# A minibinder for the single-stranded DNA-binding protein of Acidithiobacillus

A tryptophan stands out among the β-strands of this site on the Acidithiobacillus single-stranded DNA-binding protein, the target of a 94-residue helical minibinder. Nothing here has been measured: every structure and every effect on binding is a computed prediction.

Target sequence: MFSKNNAEVIGFLGNDPEVRYSPSGNGVANLRVATSERRKNKDGDYEDHTEWHAVVVLGKQVEHVAKLRKGAYILVEGRLQTRKWQDKEGADRYTTEIVANRVGFLEKKSATDADNEPASEEEGF

Starting binder sequence: GKKFSKNQLNIAIRIFKYYMKNGGKLDDDVLYRAIVEDKEYSKKERRRIVKEARKLLRDMKKEFKKNPKEVLKQAREKGLSPVDIVRLEIILEE

This is the structural model for those sequences.
Amino acid sequence: MFSKNNAEVIGFLGNDPEVRYSPSGNGVANLRVATSERRKNKDGDYEDHTEWHAVVVLGKQVEHVAKLRKGAYILVEGRLQTRKWQDKEGADRYTTEIVANRVGFLEKKSATDADNEPASEEEGF
Amino acid sequence: GKKFSKNQLNIAIRIFKYYMKNGGKLDDDVLYRAIVEDKEYSKKERRRIVKEARKLLRDMKKEFKKNPKEVLKQAREKGLSPVDIVRLEIILEE
């Protein structure tokens, strides 16, 4: 029986990466990546829909992504992973993230325009 | 050595989550949020919740210092992912 778990997103960082290292040198980086698409709503109008992806990076790539800043344009390839946990009242809760195998740095179409744009989170939307 | 339930290990993972969101500072608010998430309790319950979370974290740190490989083995056997193992390592060394 064949199975495949592959997730790929191309989008923009919503904040600087959150990076920490264990004393043994193992690192983790949390990325928050925005992707955007135009969708037709039930009234027939088009509106932007932004999806936020929790991405985690382990290992050697942590040092690569630590250099990134909010607004960076990146490609993420990895796998989906869901953790089930119970809150204080015993209700089931789920957390899904992309565990990155690869993070590629992409060039924005116009770097000078990007420097002048306020809160350019919507560029890829 | 002392054994920890999957729920106790997941509390440590949530402590890591809020520790990261708090700029890498482990304080009472981090401990509180790890237990209650998006809910809110009275000042009296908050104090009790923080005290219990601090004790759990202290117990885990003590056991991790004594036998770190065994704590991580427990975590893997209870289904914590490789990502969560690194997170656990970081927060227990904090």
């Amino acid at each position: 029986m064949f199975s495949k778990n592959n997730a790929e997103v191309i989008g923009f960082l919503g904040n600087d990466p959150e990076v920490r290292y264990s004393p043994s040198g193992n690192g983790v980086a949390n990325l928050r990546v925005a992707t955007s698409e135009r969708r037709k709503n039930k009234d027939g109008d088009y509106e932007d829909h932004t999806e936020w992806h929790a991405v985690v990076v382990l290992g050697k790539q942590v040092e690569h992504v630590a250099k990134l800043r909010k607004g960076a344009y990146i490609l993420v390839e990895g796998r989906l992973q869901t953790r089930k946990w119970q809150d204080k009242e015993g209700a089931d809760r789920y957390t899904t993230e992309i565990v990155a195998n690869r993070v590629g740095f992409l060039e924005k179409k116009s770097a000078t325009d990007a420097d002048n744009e306020p809160a350019s989170e919507e560029e890829g939307f | 050595g002392k054994k920890f339930s999957k729920n106790q290990l997941n509390i440590a993972i949530r402590i890591f989550k809020y520790y990261m969101k708090n700029g890498g500072k482990l304080d009472d608010d981090v401990l509180y949020r790890a237990i209650v998430e998006d809910k809110e309790y009275s000042k009296k319950e908050r104090r009790r919740i923080v005290k219990e979370a601090r004790k759990l974290l202290r117990d885990m740190k003590k056991e991790f210092k004594k036998n770190p490989k065994e704590v991580l083995k427990q975590a893997r056997e209870k289904g914590l992912s490789p990502v969560d193992i690194v997170r656990l390592e970081i927060i227990l060394e904090e």

Each mutant changes one binder residue and is compared with the reference, meaning the best design up to that point.

## Helix 5 and the loop after helix 2

Problem: What's the likely effect of Glu93Ser, in helix 5?

Solution: Likely a gain in binding, and the mutant becomes the reference. Serine rests against target Pro23 as glutamate did, which suggests that this contact needs no long, charged side chain. Elsewhere, binder Glu89 gains a hydrogen bond to target Ser22, and binder Ile13 meets target Arg83.

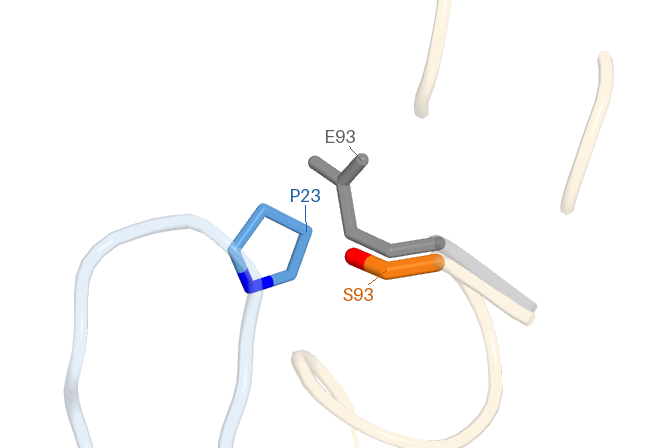
Glu93Ser beside target Pro23, with the old side chain gray, the new one orange and target residues blue. The close-ups each come from a single predicted structure, whose polar contacts are dashed; the discussion ignores those that don't recur across predictions.

Problem: Does the loop mutation Tyr41Val sacrifice binding strength?

Solution: Yes, predicted strength is sacrificed. Tyrosine lies against target Lys88 and hydrogen-bonds to target Glu89. Valine holds neither contact, probably because it lacks both the reach and the hydroxyl.

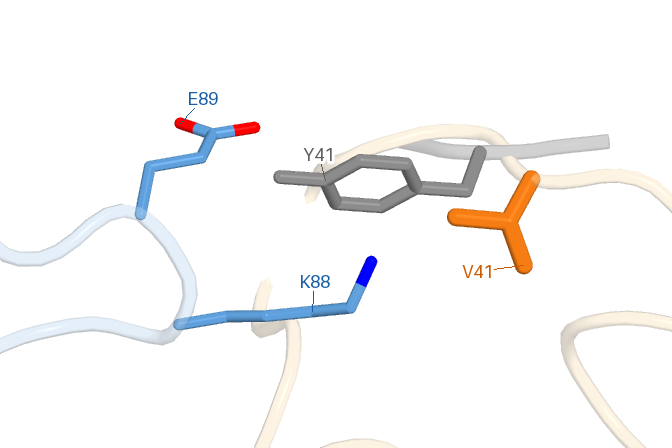
Tyr41Val with target Lys88 and Glu89.

Problem: Does Ile90Tyr, in helix 5, leave the binder's affinity intact?

Solution: No, predicted affinity drops steeply. Isoleucine nestles against target Arg20, Tyr21, Ser22 and Val28. The mutant cannot be placed reliably on the target, so it is only an inference that the ring is too bulky.

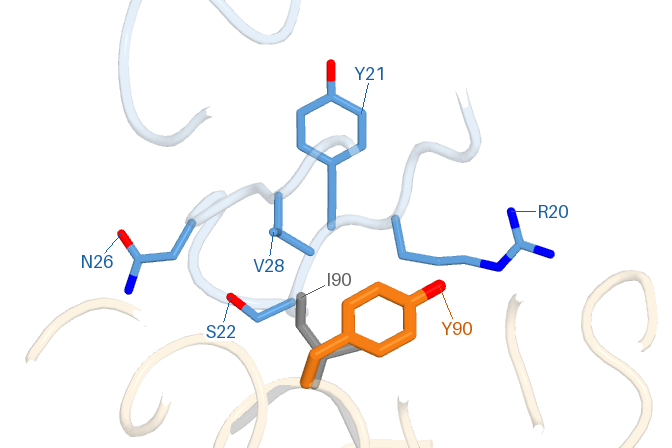
Ile90Tyr, laid onto the earlier design's pose, with target Arg20, Tyr21, Ser22, Asn26 and Val28.

## Around target Trp85 and Arg83

Problem: Does the Arg14Gln mutant, altered in helix 1, bind less or more avidly than the reference?

Solution: More avidly, by prediction, and it becomes the reference, keeping Ser93. Glutamine preserves arginine's packing on target Trp85 and adds hydrogen bonds to that residue and target Arg83. A neutral amide plausibly suits the neighborhood of Arg83 better than another positive charge. Binder Asn7 also engages target Gln86, although binder Asp38 loses its salt bridge to target Arg93.

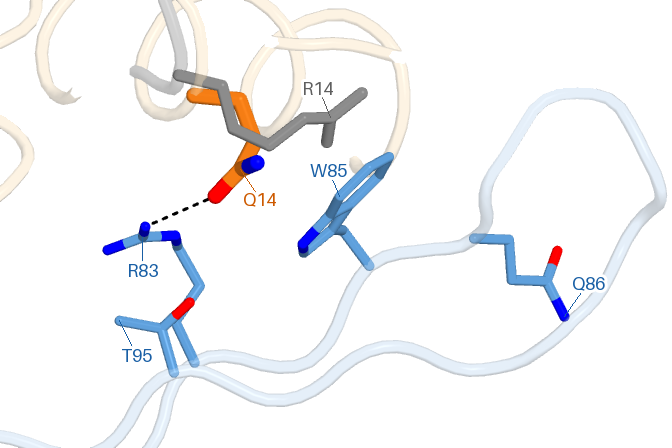
Arg14Gln with target Arg83, Trp85, Gln86 and Thr95.

Problem: What consequence does Gln14Ala have for binding?

Solution: Modelled binding becomes much weaker. Alanine loses both hydrogen bonds and only grazes target Trp85. Since arginine and glutamine both cover that ring, the position seems to need a side chain long enough to do so.

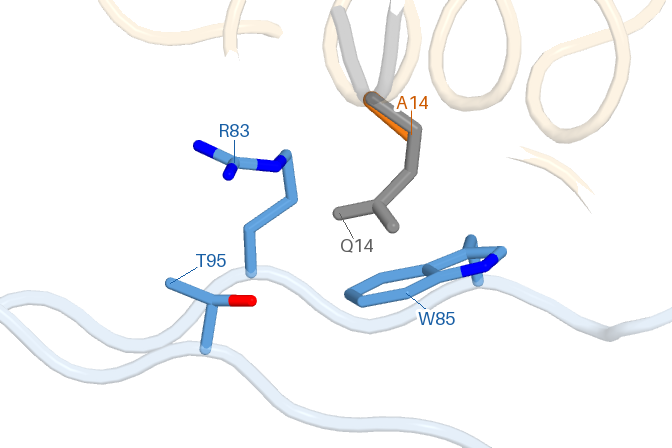
Gln14Ala with target Arg83, Trp85 and Thr95.

Problem: What's the likely effect of Asp84Asn, in helix 5?

Solution: Likely no real change, so aspartate stays. It forms a salt bridge with target Arg83 but also sits near the negative target Glu97. Asparagine gives up both the attraction and the repulsion, which may cancel.

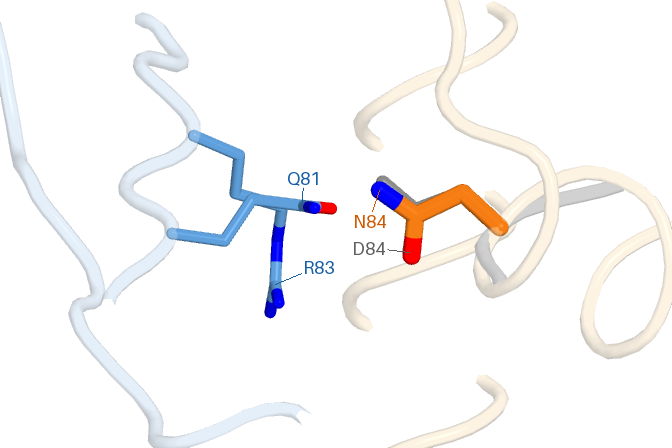
Asp84Asn with target Gln81 and Arg83.

Problem: Does Lys17Phe, in helix 1, sacrifice binding strength?

Solution: Yes, computed strength falls. Lysine merely brushes target Thr95, and phenylalanine finds no lasting partner. Binder Asn7 and Asn10 also lose their packing on target Gln86 and Arg83, respectively, so a rigid ring among these polar residues may unsettle the helix's fit.

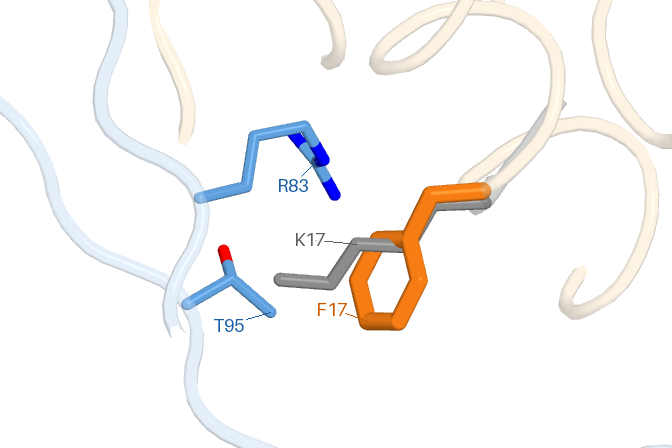
Lys17Phe with target Arg83 and Thr95.

## Helix 2 and its following loop

Problem: Does Ile35Lys, in helix 2, leave the binder's affinity intact?

Solution: Yes, predicted affinity is about the same, and the reference stands. Both side chains only skim target Trp85, Asp87 and Lys88, apparently too lightly for their chemistry to matter. Binder Val36 picks up a contact with target Lys88, without evident benefit.

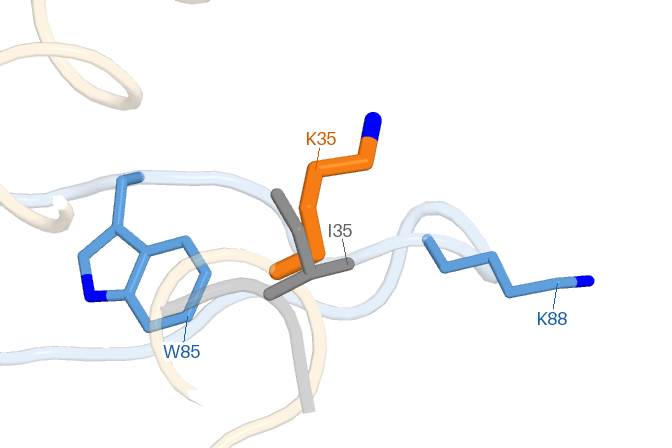
Ile35Lys with target Trp85 and Lys88.

Problem: Does the Asp38Asn mutant, altered in the loop, bind less or more avidly than the reference?

Solution: About equally avidly, by prediction, and it is not kept. In this reference the aspartate hardly reaches target Arg93, so there seems little to lose when asparagine drops the contact.

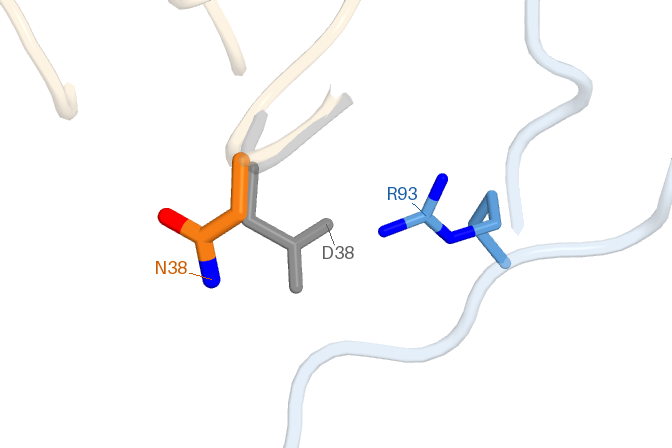
Asp38Asn with target Arg93.

## Helices 1 and 5 against the strands

Problem: What consequence does Arg87Ile, in helix 5, have for binding?

Solution: Modelled binding becomes weaker. Arginine forms a salt bridge with target Glu97, despite lying near the positive target Arg83. Isoleucine just grazes target Val28, and binder Gln14 loses its hydrogen bonds. Here the bridge appears worth the nearby repulsion.

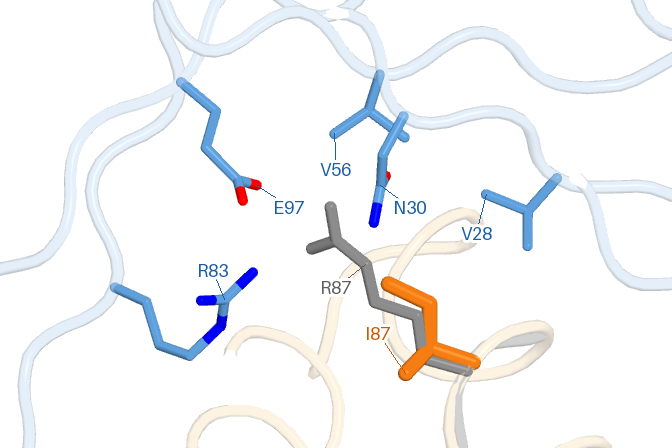
Arg87Ile with target Val28, Asn30, Val56, Arg83 and Glu97.

Problem: What's the likely effect of Asn7Met, in helix 1?

Solution: Likely a loss in binding. Both residues lie against target Gln86, but only asparagine hydrogen-bonds to its backbone. Methionine has no amide to supply that bond, which probably explains the loss. Binder Asn10 also slips off target Arg83.

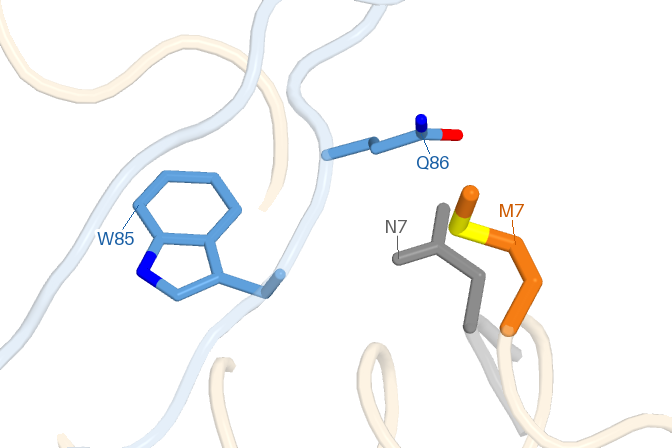
Asn7Met with target Trp85 and Gln86.

Problem: Does Met20Ile, in helix 1, sacrifice binding strength?

Solution: No, predicted strength is roughly preserved, and methionine stays. Either nonpolar side chain can lean on target Glu18 and Arg20. Binder Arg87 gains a hydrogen bond to target Asn30 while the backbone of binder Gly23 loses one to target Arg20, perhaps an even trade.

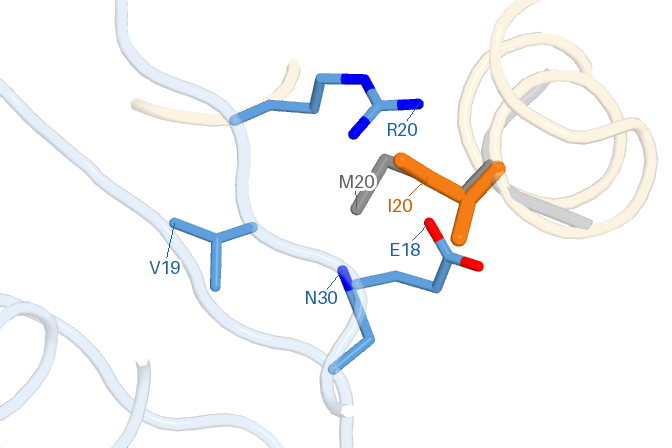
Met20Ile with target Glu18, Val19, Arg20 and Asn30.

Problem: Does Ile13Trp, in helix 1, leave the binder's affinity intact?

Solution: No, computed affinity drops sharply. Tryptophan keeps isoleucine's contact with target Arg83 and reaches target Thr95, but neighboring binder Gln14 loses its hydrogen bonds. Those losses may not be the whole cause, as the large ring could also crowd the helix against the strands.

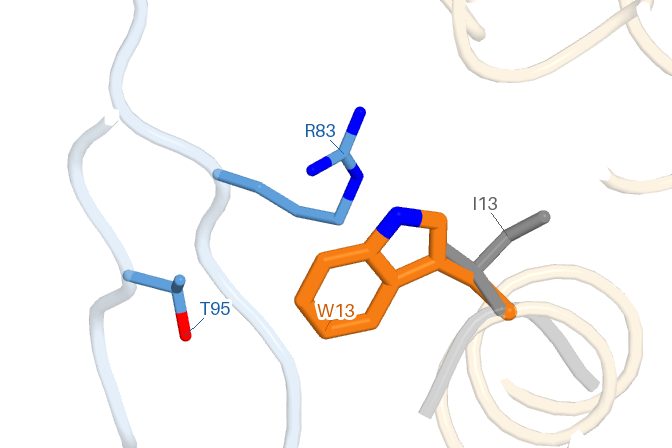
Ile13Trp with target Arg83 and Thr95.

Problem: Does the Ile90Ser mutant, altered in helix 5, bind less or more avidly than the reference?

Solution: Far less avidly, by prediction. Serine still touches target Ser22 but abandons target Arg20, Tyr21 and Val28. Taken with the tyrosine result, this suggests a spot that needs filling by a medium-sized hydrophobic side chain.

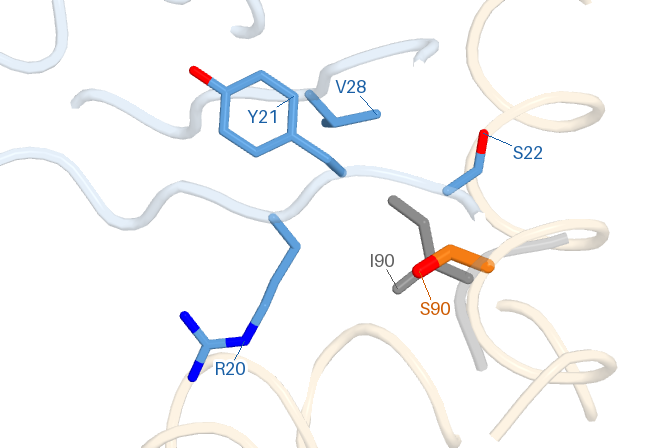
Ile90Ser with target Arg20, Tyr21, Ser22 and Val28.

Problem: What consequence does Lys17Gln, in helix 1, have for binding?

Solution: Modelled binding becomes stronger, and this is the new reference, with Ser93 and Gln14 retained. Glutamine trades lysine's faint contact with target Thr95 for a hydrogen bond to target Asn30, which binder Arg87 now bonds to as well. The amide seems to find a partner that lysine and phenylalanine miss. Binder Gln14 loses both hydrogen bonds, so they are apparently dispensable here.

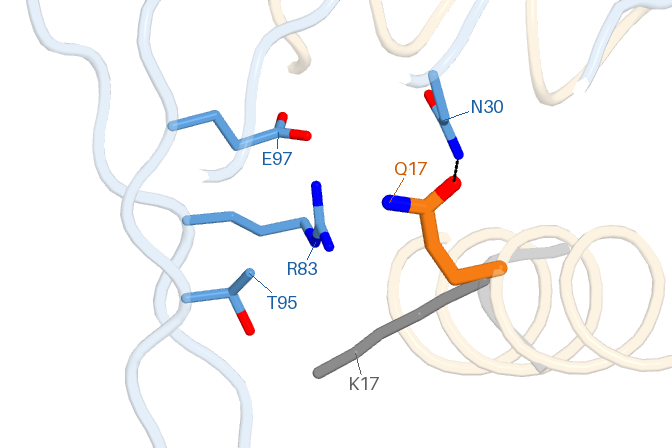
Lys17Gln with target Asn30, Arg83, Thr95 and Glu97.

Problem: What's the likely effect of Asn10Leu, in helix 1?

Solution: Likely no real change, so asparagine remains. Both residues touch target Arg83. Leucine forfeits a hydrogen bond to the backbone of target Lys84 but adds packing on target Trp85, and binder Gln14 regains its bond to that tryptophan. The exchanges seem to balance.

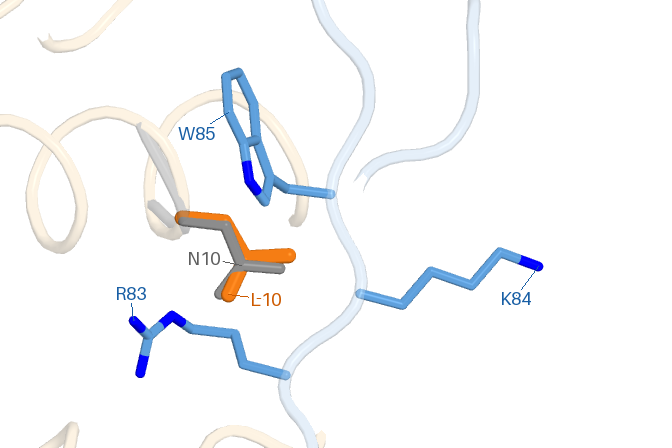
Asn10Leu with target Arg83, Lys84 and Trp85.

## Positions in helices 2 and 5

Problem: Does Asp29Glu, in helix 2, sacrifice binding strength?

Solution: No, predicted strength is about the same, and the reference stands. Neither residue keeps in contact with the target, and the charge is unchanged.

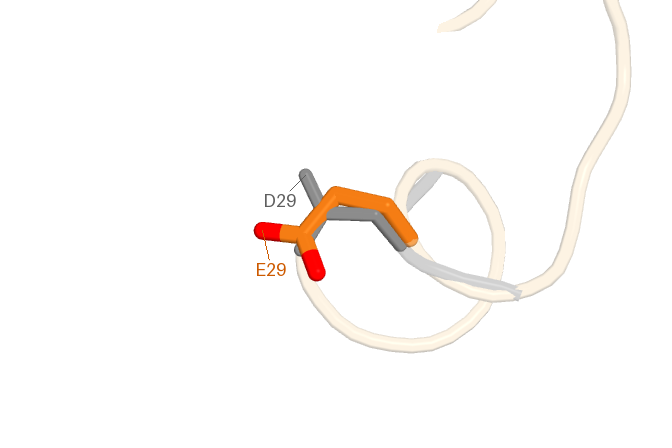
Asp29Glu, with no target residue close enough to be drawn.

Problem: Does Arg87Asn, in helix 5, leave the binder's affinity intact?

Solution: No, predicted affinity drops greatly. In this reference, arginine hydrogen-bonds to target Asn30 and lies on target Val56, besides pairing with target Glu97. Asparagine loses all of this and only brushes target Val28, and new hydrogen bonds from binder Gln14 to target Arg83 and Thr95 do not compensate. Like isoleucine, it presumably lacks the necessary length and charge.

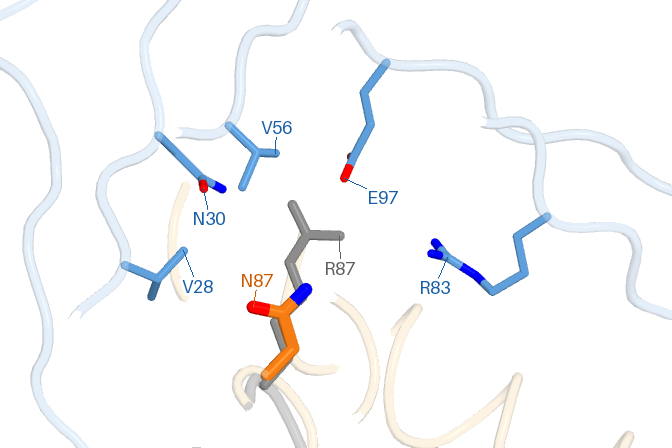
Arg87Asn with target Val28, Asn30, Val56, Arg83 and Glu97.

## The whole interface

The best design carries Glu93Ser, Arg14Gln and Lys17Gln. It is predicted to bind far better than the starting design, and its interface is modelled with confidence.

Final binder sequence: GKKFSKNQLNIAIQIFQYYMKNGGKLDDDVLYRAIVEDKEYSKKERRRIVKEARKLLRDMKKEFKKNPKEVLKQAREKGLSPVDIVRLEIILSE

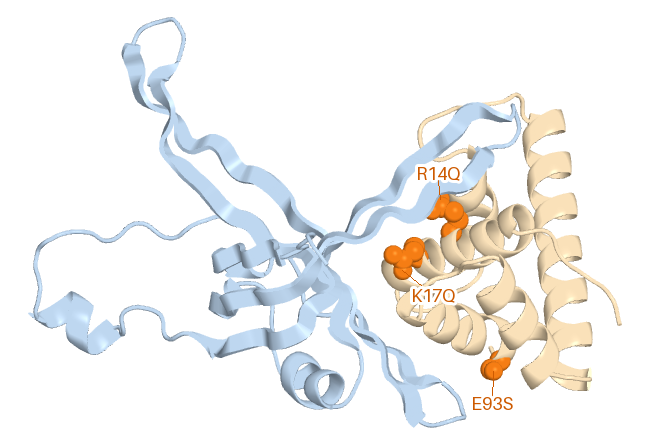
The final complex, with the target pale blue, the binder pale orange and side chains that differ from the start as orange spheres.

In helix 5, the predictions favor a medium-sized hydrophobic residue such as Ile90 against target Arg20 to Ser22 and Val28, and the long, positive Arg87 to reach target Glu97 and Asn30. Beside target Pro23, a small serine is preferred to glutamate at binder position 93.

In helix 1, they favor neutral amides: Gln14 lying on target Trp85, Gln17 bonding to target Asn30, and Asn7 bonding to the backbone of target Gln86. Isoleucine suits binder position 13, against target Arg83. In the loop, Tyr41 supplies a ring for target Lys88 and a hydroxyl for target Glu89. Binder positions 10, 20, 29, 35, 38 and 84 tolerate the one substitution tried at each.

The predictions argue against aromatic rings at binder positions 13, 17 and 90, against cutting back the side chains at 14, 41, 87 and 90 to ones that no longer reach their partners, and against giving up the hydrogen bond at 7.